# Designing a nanobody against a phosphopantetheine-binding protein

The target is a phosphopantetheine-binding protein from Paenibacillus sp. FSL R7-269.

Target sequence: LSQMQSRYEGAGNETEEKLAEIWSRLLGIEQIGIHDDFFELGGHSLKAAQLVSQVRKVLGADIKVKEVFEHSTIHQLSGWISGLERKDDTGTGLSPAPYQPYYTA

Starting nanobody sequence: QVQLQESGGGLVQPGGSLRLSCAASGSISDILRTGWYRQPPGKQREWVATISSGGTTNYADSVKGRFAISRDNAKNTVYLQMNDLKPEDTAVYYCNAWDYISKSWGQGTQVTVSS

Co-folded model of the target and the binder:
């Protein structure tokens, strides 16, 4: 089957796991790969606003709808959120925990 | 409203290359994402590639490594460089642009890959 979707790749860290759970709930899709595109899976501006609210609630990250359009896969959005943690060392915003990621084995 | 005009389609042999253009006009400052889609004969429109206003690109697996999306901000134009074309790439190619509220579509340009 020639499919136009990205190959499945599961979450590689806690942020990606939580994003996959949020996306699954909002989009009604049980298995979402980290390279699947939010807007190609049925997302739109209203669902992007809901995603922003859930990211704040679940991850403590304050992102905007614009960033969902800019970083429209789980992998990309996770990388953006990690970048906010580094920016918090130089300005206002969410402060990351000390360098101790939860999913390193 | 954003207006989009595609160009660059045509007839090409397998293995050949084409570059499609999507020129945007009107309310272009609100564009957050521009994409290319295609509709093969007798099939539904399918996604090909996207580029965000910040330059992040994503591709469908079927075109990854062969197609490249890019943007020229001075010309308000998004390009799709298509290399190593195959008969399966035959389709009408459309661009779209997303803003916060809606998306706008171009009229399409025909690409035919045939010997």
């Amino acid at each position: 089957l020639s499919q136009m979707q990205s190959r499945y790749e599961g979450a590689g860290n806690e942020t990606e796991e939580k994003l996959a759970e949020i996306w699954s709930r909002l989009l009604g899709i049980e298995q979402i790969g980290i390279h699947d595109d939010f807007f190609e899976l049925g997302g739109h501006s209203l669902k992007a606003a809901q995603l922003v609210s859930q990211v704040r609630k679940v991850l403590g990250a304050d992102i905007k709808v614009k960033e969902v359009f800019e970083h429209s896969t789980i992998h990309q959005l996770s990388g953006w959120i990690s970048g906010l943690e580094r920016k918090d060392d130089t300005g206002t915003g969410l402060s990351p925990a000390p360098y101790q990621p939860y999913y390193t084995a | 409203q954003v207006q989009l005009q595609e160009s660059g389609g045509g007839l090409v042999q397998p293995g050949g290359s084409l570059r499609l253009s999507c020129a945007a006009s009107g309310s272009i400052s609100d564009i957050l994402r521009t994409g290319w889609y295609r509709q093969p004969p007798g099939k539904q429109r399918e996604w090909v590639a996207t580029i965000s206003s910040g330059g992040t690109t994503n591709y469908a697996d079927s075109v990854k490594g062969r197609f490249a999306i890019s943007r020229d901000n001075a010309k308000n134009t998004v390009y799709l460089q298509m290399n190593d074309l195959k008969p399966e790439d035959t389709a009408v190619y459309y661009c779209n642009a997303w803003d916060y509220i809606s998306k706008s579509w171009g009229q399409g340009t025909q690409v035919t890959v045939s010997s």

Every structure and binding effect described here is computed rather than measured.

## CDR2 and the edge of CDR1

In the starting nanobody, which serves as the reference, S52 hydrogen-bonds to and rests against the target's E70, while N58 hydrogen-bonds to the target's Q76. Does S52K/N58Q make this binder stickier?

No, it is predicted to be less sticky, and the reference stays. The variant has no reliable modelled position on the target. The longer side chains may overshoot these short-range polar contacts, but neither mutation can be blamed individually.

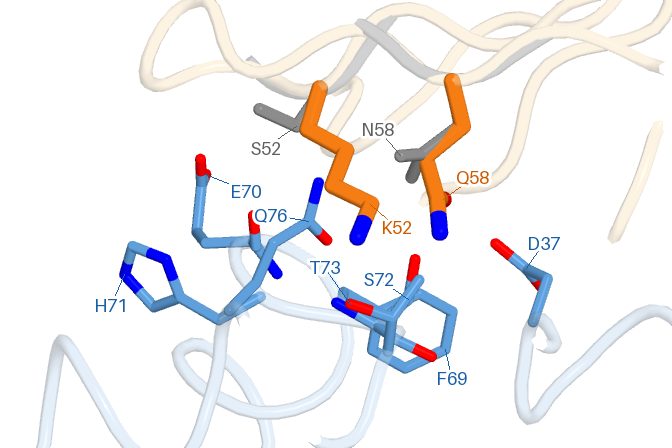
S52K/N58Q is laid onto the reference pose, with old side chains in gray, new ones in orange, and target residues, including E70 and Q76, in blue. These views use one predicted model apiece and draw its polar contacts as dashes; the text counts only contacts that most of the models share.

The binder's T34, in CDR1, makes no lasting contact with the target. How does the T34L variant bind compared with the reference?

It is predicted to bind more tightly and becomes the reference. L34 makes no lasting contact either, and the binder's R33 loses a hydrogen bond to the target's S72, so the contacts do not explain the gain. Leucine may help by supporting the nanobody's own loops.

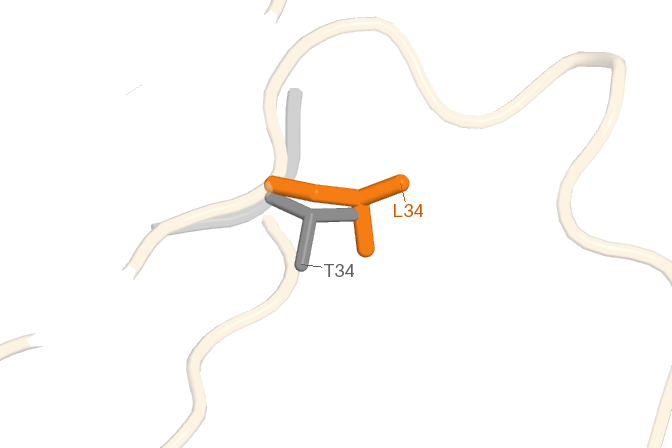
T34L is shown with the old binder laid onto the new pose and no target residue near enough to draw.

In CDR2, the binder's S52 and T56 both hydrogen-bond to the target's E70, which S52 also lies against. Would you agree that S52A/T56N makes a better binder?

Agreed, it is predicted to bind better, and both mutations join T34L in the reference. A52 still rests against E70. N56 forms backbone-mediated hydrogen bonds with E70 and also bonds to the target's H71, while the backbone of the binder's G55 gains a bond to E70. The amide may knit the loop more closely to this polar edge, though the share due to each mutation is unknown.

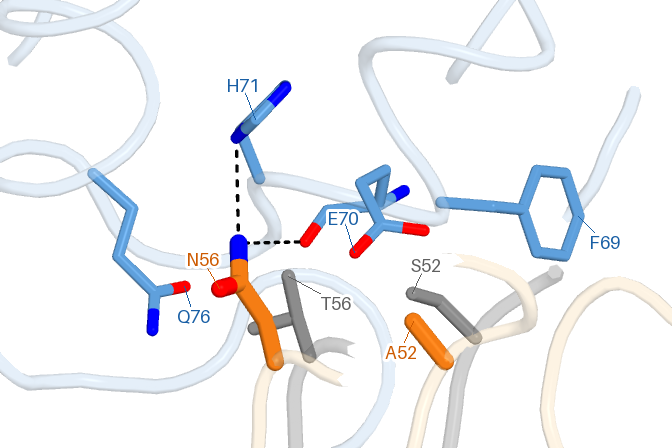
S52A/T56N is shown with the target's F69, E70, H71 and Q76.

## Around the target's F39 and F69

The binder's L32, in CDR1, touches the target's F69, and its W98, in CDR3, lies against the target's F39, H44 and F69. Is there any binding penalty from L32Y/W98S?

Yes, a large one is predicted. Y32 still touches F69, but S98 has no stable partner. New contacts from the binder's N58 to the target's D37, and from the binder's Y100 to F69, do not compensate. Losing tryptophan's broad ring is a plausible cause, although the tyrosine may also contribute.

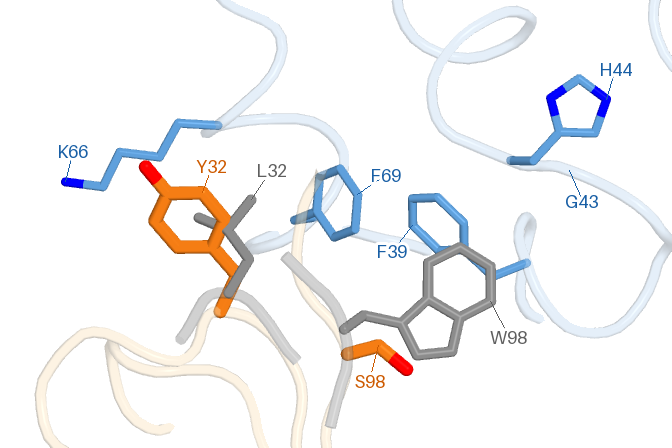
L32Y/W98S is shown with the target's F39, G43, H44, K66 and F69.

Could you tell me whether W98I, which replaces only the tryptophan lying against the target's F39, H44 and F69, improves binding over the reference?

No, predicted binding declines sharply. I98 does not hold on to the target, even though the binder's R33 regains its bond to the target's S72 and its Y100 meets F69. Hydrophobicity alone seems insufficient here: this aromatic patch probably needs the reach and flat face of tryptophan.

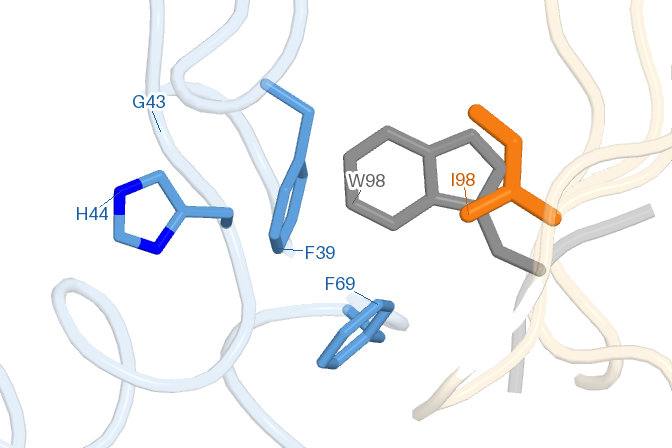
W98I is shown with the target's F39, G43, H44 and F69.

The binder's R33, in CDR1, forms salt bridges with the target's D37 and E40 and lies against its F39 and F69. Does R33D make the binder stickier?

No, it is predicted to be far less sticky, and no dependable bound arrangement emerges. Aspartate puts a short, negative side chain beside the target's acids, probably turning attraction into repulsion while giving up the contact with the rings.

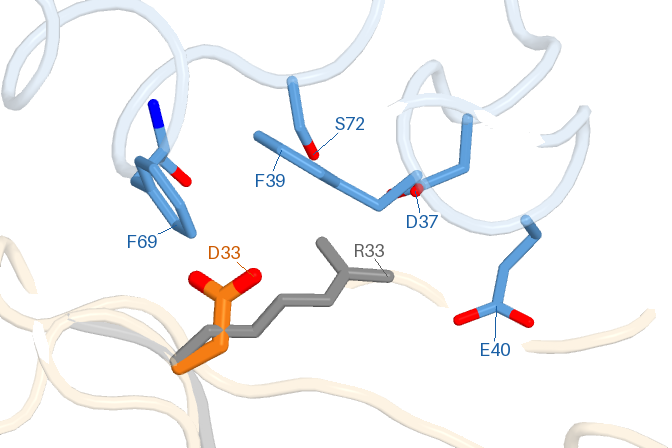
R33D is laid onto the reference pose beside the target's D37, F39, E40, F69 and S72.

R33K keeps a positive charge where the binder's arginine meets those same acids and rings. How does this variant bind compared with the reference?

It is predicted to bind much more weakly, and its placement is uncertain. Charge alone is apparently not enough. Arginine's flat guanidinium group can donate hydrogen bonds in several directions while lying against aromatic rings, a combination that lysine's amine is unlikely to reproduce.

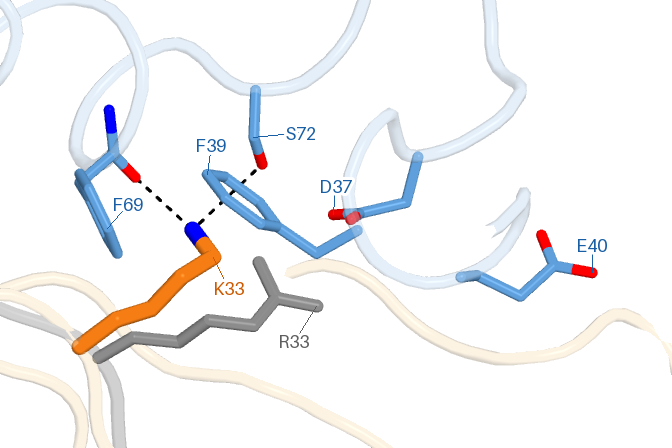
R33K is shown with the target's D37, F39, E40, F69 and S72.

## Across the CDR1 and CDR2 face

In the reference, the binder's N58 hydrogen-bonds to the target's S72 and Q76. Would you agree that N58L makes a better binder?

No, it is predicted to bind far worse, with no trustworthy model of the complex. Leucine is close to asparagine in size, but its side chain cannot form hydrogen bonds, which suggests that this spot depends on a polar partner.

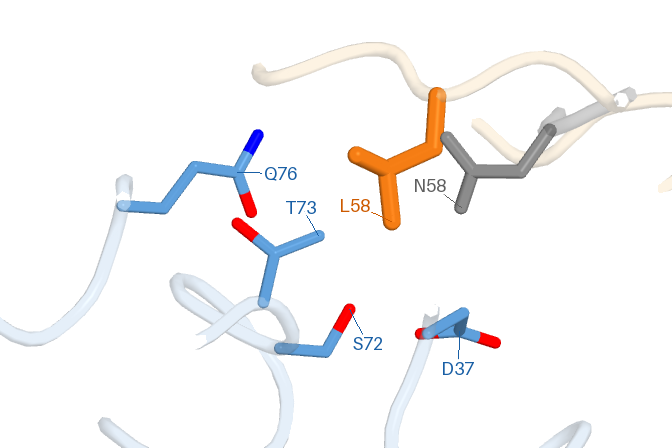
N58L is shown with the target's D37, S72, T73 and Q76.

The binder's L32 rests against the target's F69. Is there any binding penalty from L32W?

None is predicted, and no bonus either, so the reference keeps leucine. W32 reaches the target's V65 and K66 as well as F69. The binder's N58 adds a hydrogen bond to the target's D37, and its Y100 settles against the target's S45 and F69, but its D61 loses a bond to the backbone of the target's R7. There seems to be room for a large ring, yet touching more of the target need not bring a net gain.

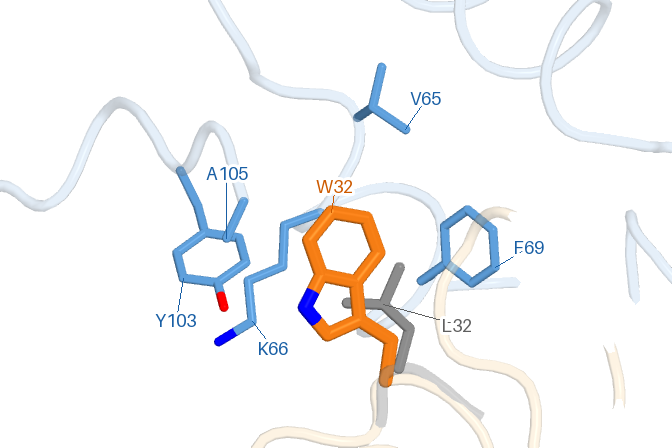
L32W is shown with target residues including V65, K66 and F69.

The binder's T50, in CDR2, only grazes the target's D37. Could you tell me whether T50E improves binding over the reference?

No, computed binding declines steeply, and the variant cannot be placed with confidence. Glutamate probably brings negative charge too close to the target's D37 and E40, and its length may add crowding. A position with little contact can still limit what fits.

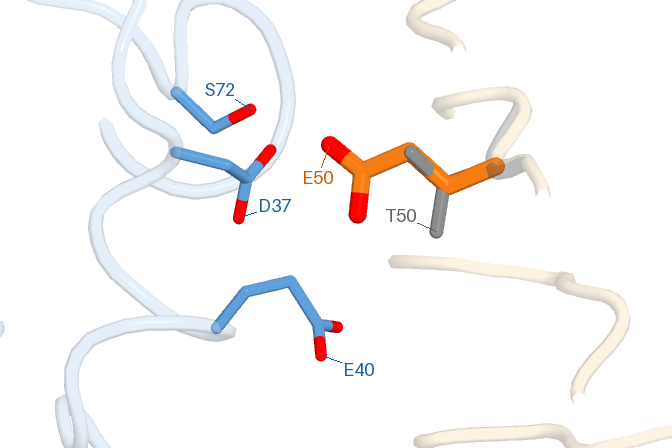
T50E is laid onto the reference pose beside the target's D37, E40 and S72.

R33G removes the binder side chain that pairs with the target's D37 and E40 and rests on its F39 and F69. Does that make the binder stickier?

No, it is expected to be much less sticky, and no convincing bound structure results. Glycine introduces neither charge nor bulk, so the likely cost is the loss of arginine's interactions, perhaps together with a floppier CDR1.

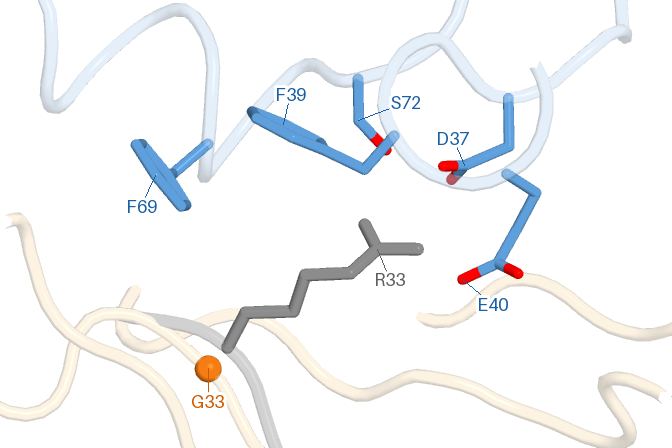
R33G is laid onto the reference pose beside the target's D37, F39, E40, F69 and S72.

R33Q offers a neutral amide to the target acids and rings that the arginine touches. How does this variant bind compared with the reference?

Its predicted binding is far weaker, and its position on the target is unresolved. Glutamine can donate hydrogen bonds, but it is shorter and cannot form salt bridges. Together with the lysine variant, this suggests that the site needs both arginine's charge and its shape.

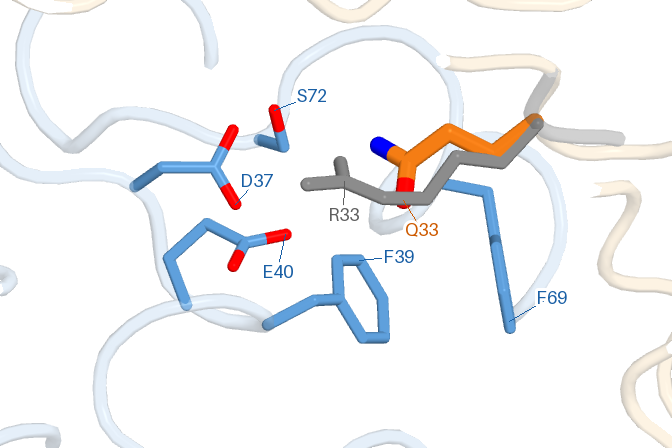
R33Q is laid onto the reference pose beside the target's D37, F39, E40, F69 and S72.

L32F puts a phenyl ring where the binder's leucine touches the target's F69. Would you agree that this makes a better binder?

No, it is predicted to bind far worse. F32 touches the target's K66 and F69, and the binder's N58 and Y100 gain contacts with the target's D37 and F69, respectively. Hydrogen bonds are lost from the binder's G55 to the target's E70 and from its D61 to the target's R7. These shifts do not clearly explain so large a drop, and neither does bulk, since the larger tryptophan is tolerated.

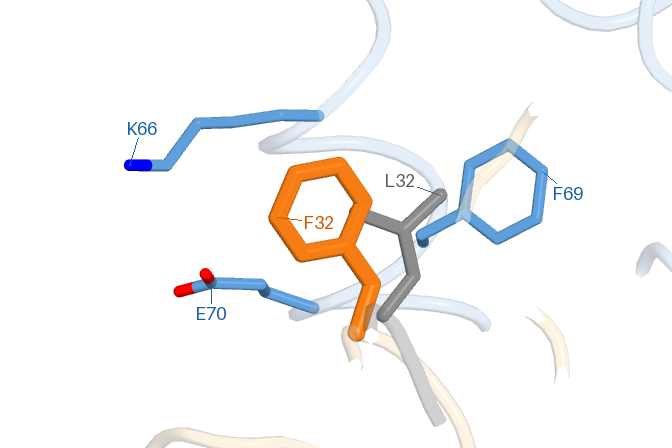
L32F is shown with the target's K66, F69 and E70.

## CDR3 and the neighboring loops

The binder's Y100 lies against the target's V65, and its backbone hydrogen-bonds to the target's S45. Is there any binding penalty from Y100T?

None is predicted, nor any bonus, so tyrosine stays in the reference. T100 keeps the backbone bond to S45 and touches the target's F69 instead of V65. The backbone may matter more than the ring at this position.

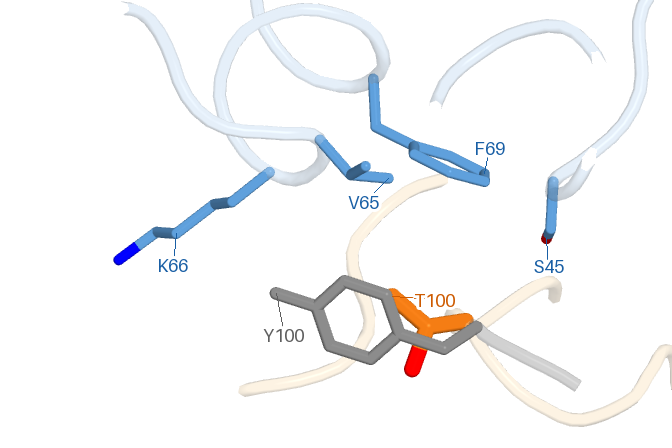
Y100T is shown with the target's S45, V65, K66 and F69.

Next along CDR3, the binder's I101 just brushes the target's S45. Could you tell me whether I101D improves binding over the reference?

Yes, predicted binding improves greatly, and I101D joins the reference. D101 hydrogen-bonds to S45. Elsewhere, the binder's N56 comes to rest against the target's Q76, while its G54 and G55 lose their backbone bonds to the target's E70. S45 sits at the start of a helix, where a negative charge is often welcome, so a carboxylate that accepts hydrogen bonds probably suits it better than a hydrocarbon.

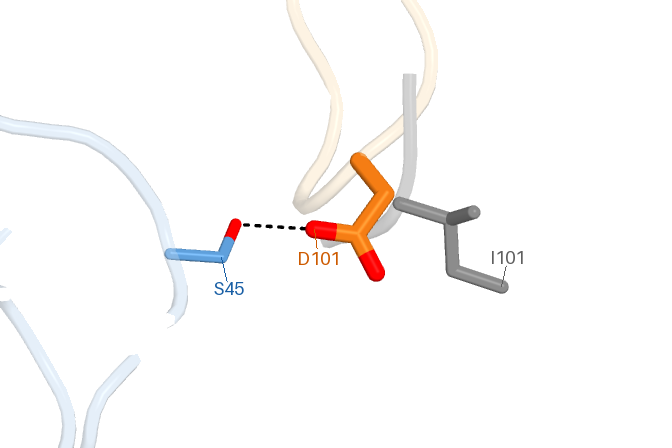
I101D is shown with the target's S45.

The binder's R33 now bonds to the target's S72 as well as engaging D37, E40, F39 and F69, and the binder's N56 contacts the target's E70, H71 and Q76. Does R33V/N56Q make the binder stickier?

No, it is predicted to be far less sticky, with no reliable fit on the target. Valine has neither arginine's reach nor its charge, and the other variants at position 33 suggest that this could account for the drop. The effect of N56Q cannot be separated out.

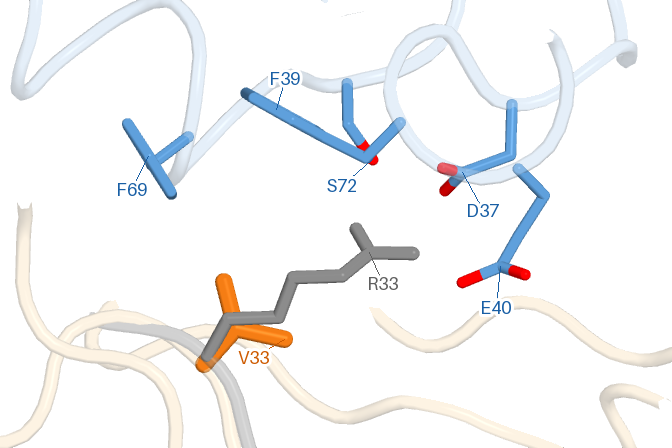
R33V is laid onto the reference pose beside the target's D37, F39, E40, F69 and S72.

The binder's R33 engages the target's acids, rings and S72, while its D101 hydrogen-bonds to the target's S45. How does the R33G/D101L variant bind compared with the reference?

It is predicted to bind much more weakly, and the modelled complex is too uncertain to show contacts. R33G is already very costly by itself in an earlier reference. Leucine cannot make aspartate's side-chain hydrogen bond, but this pair does not reveal whether that adds to the loss.

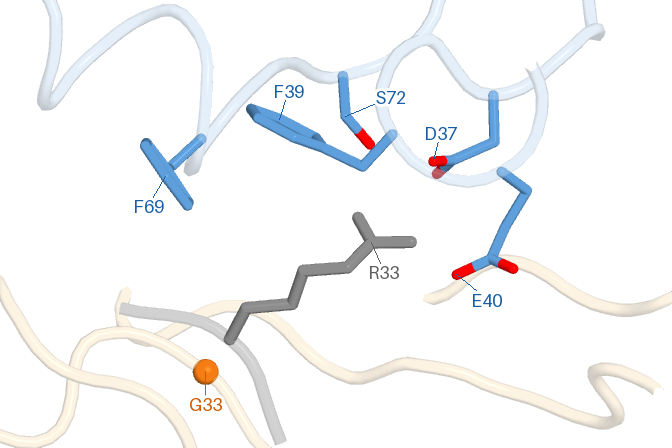
R33G is laid onto the reference pose among the target's D37, F39, E40, F69 and S72.

D101Y replaces only the binder aspartate that hydrogen-bonds to the target's S45. Would you agree that it makes a better binder?

No, it is predicted to bind far worse, and aspartate stays. Y101 finds no lasting contact. The binder's L32 and N56 lose touch with the target's K66 and Q76, respectively, although its G54, G55 and N56 gain backbone bonds to the target's E70. Like the comparison with isoleucine, this suggests that S45 prefers a small, charged acceptor to a bulkier neutral side chain.

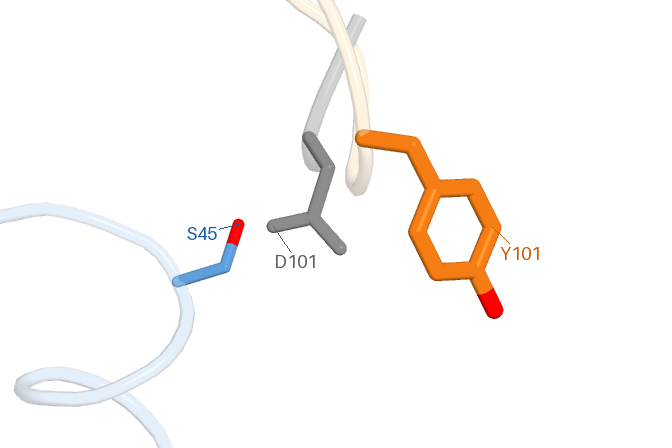
D101Y is shown with the target's S45.

## The whole interface

Which design comes out best overall?

It carries T34L/S52A/T56N/I101D, is predicted to bind far better than the starting nanobody, and has a confidently modelled interface.

Final sequence: QVQLQESGGGLVQPGGSLRLSCAASGSISDILRLGWYRQPPGKQREWVATIASGGNTNYADSVKGRFAISRDNAKNTVYLQMNDLKPEDTAVYYCNAWDYDSKSWGQGTQVTVSS

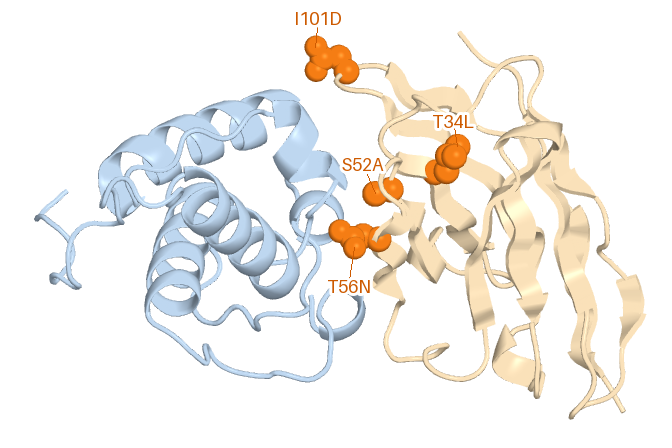
The final complex is shown with the target in pale blue, the binder in pale orange, and the side chains that differ from the start as orange spheres.

What does this target want from a binder?

The predictions favor arginine at binder position 33, pairing with the target's D37 and E40 while lying against F39 and F69, and tryptophan at 98, covering the target's F39, H44 and F69. Around this core they favor compact polar side chains: asparagine at 58 for the target's D37, S72 and Q76, and aspartate at 101 for its S45. Alanine at 52 and asparagine at 56 are favored as a pair beside the target's E70 and H71, as is leucine at 34, which has no steady contact. The binder's Y37, W47, S53 and D61 also touch the target, but no variant tests them.

Some freedom exists at binder position 100, which accepts tyrosine or threonine, and at 32, which accepts leucine or tryptophan but not phenylalanine. The predictions argue against replacing the binder's R33, even with lysine, shrinking W98, putting leucine at 58 or tyrosine at 101, and placing glutamate at 50 beside the target's acids.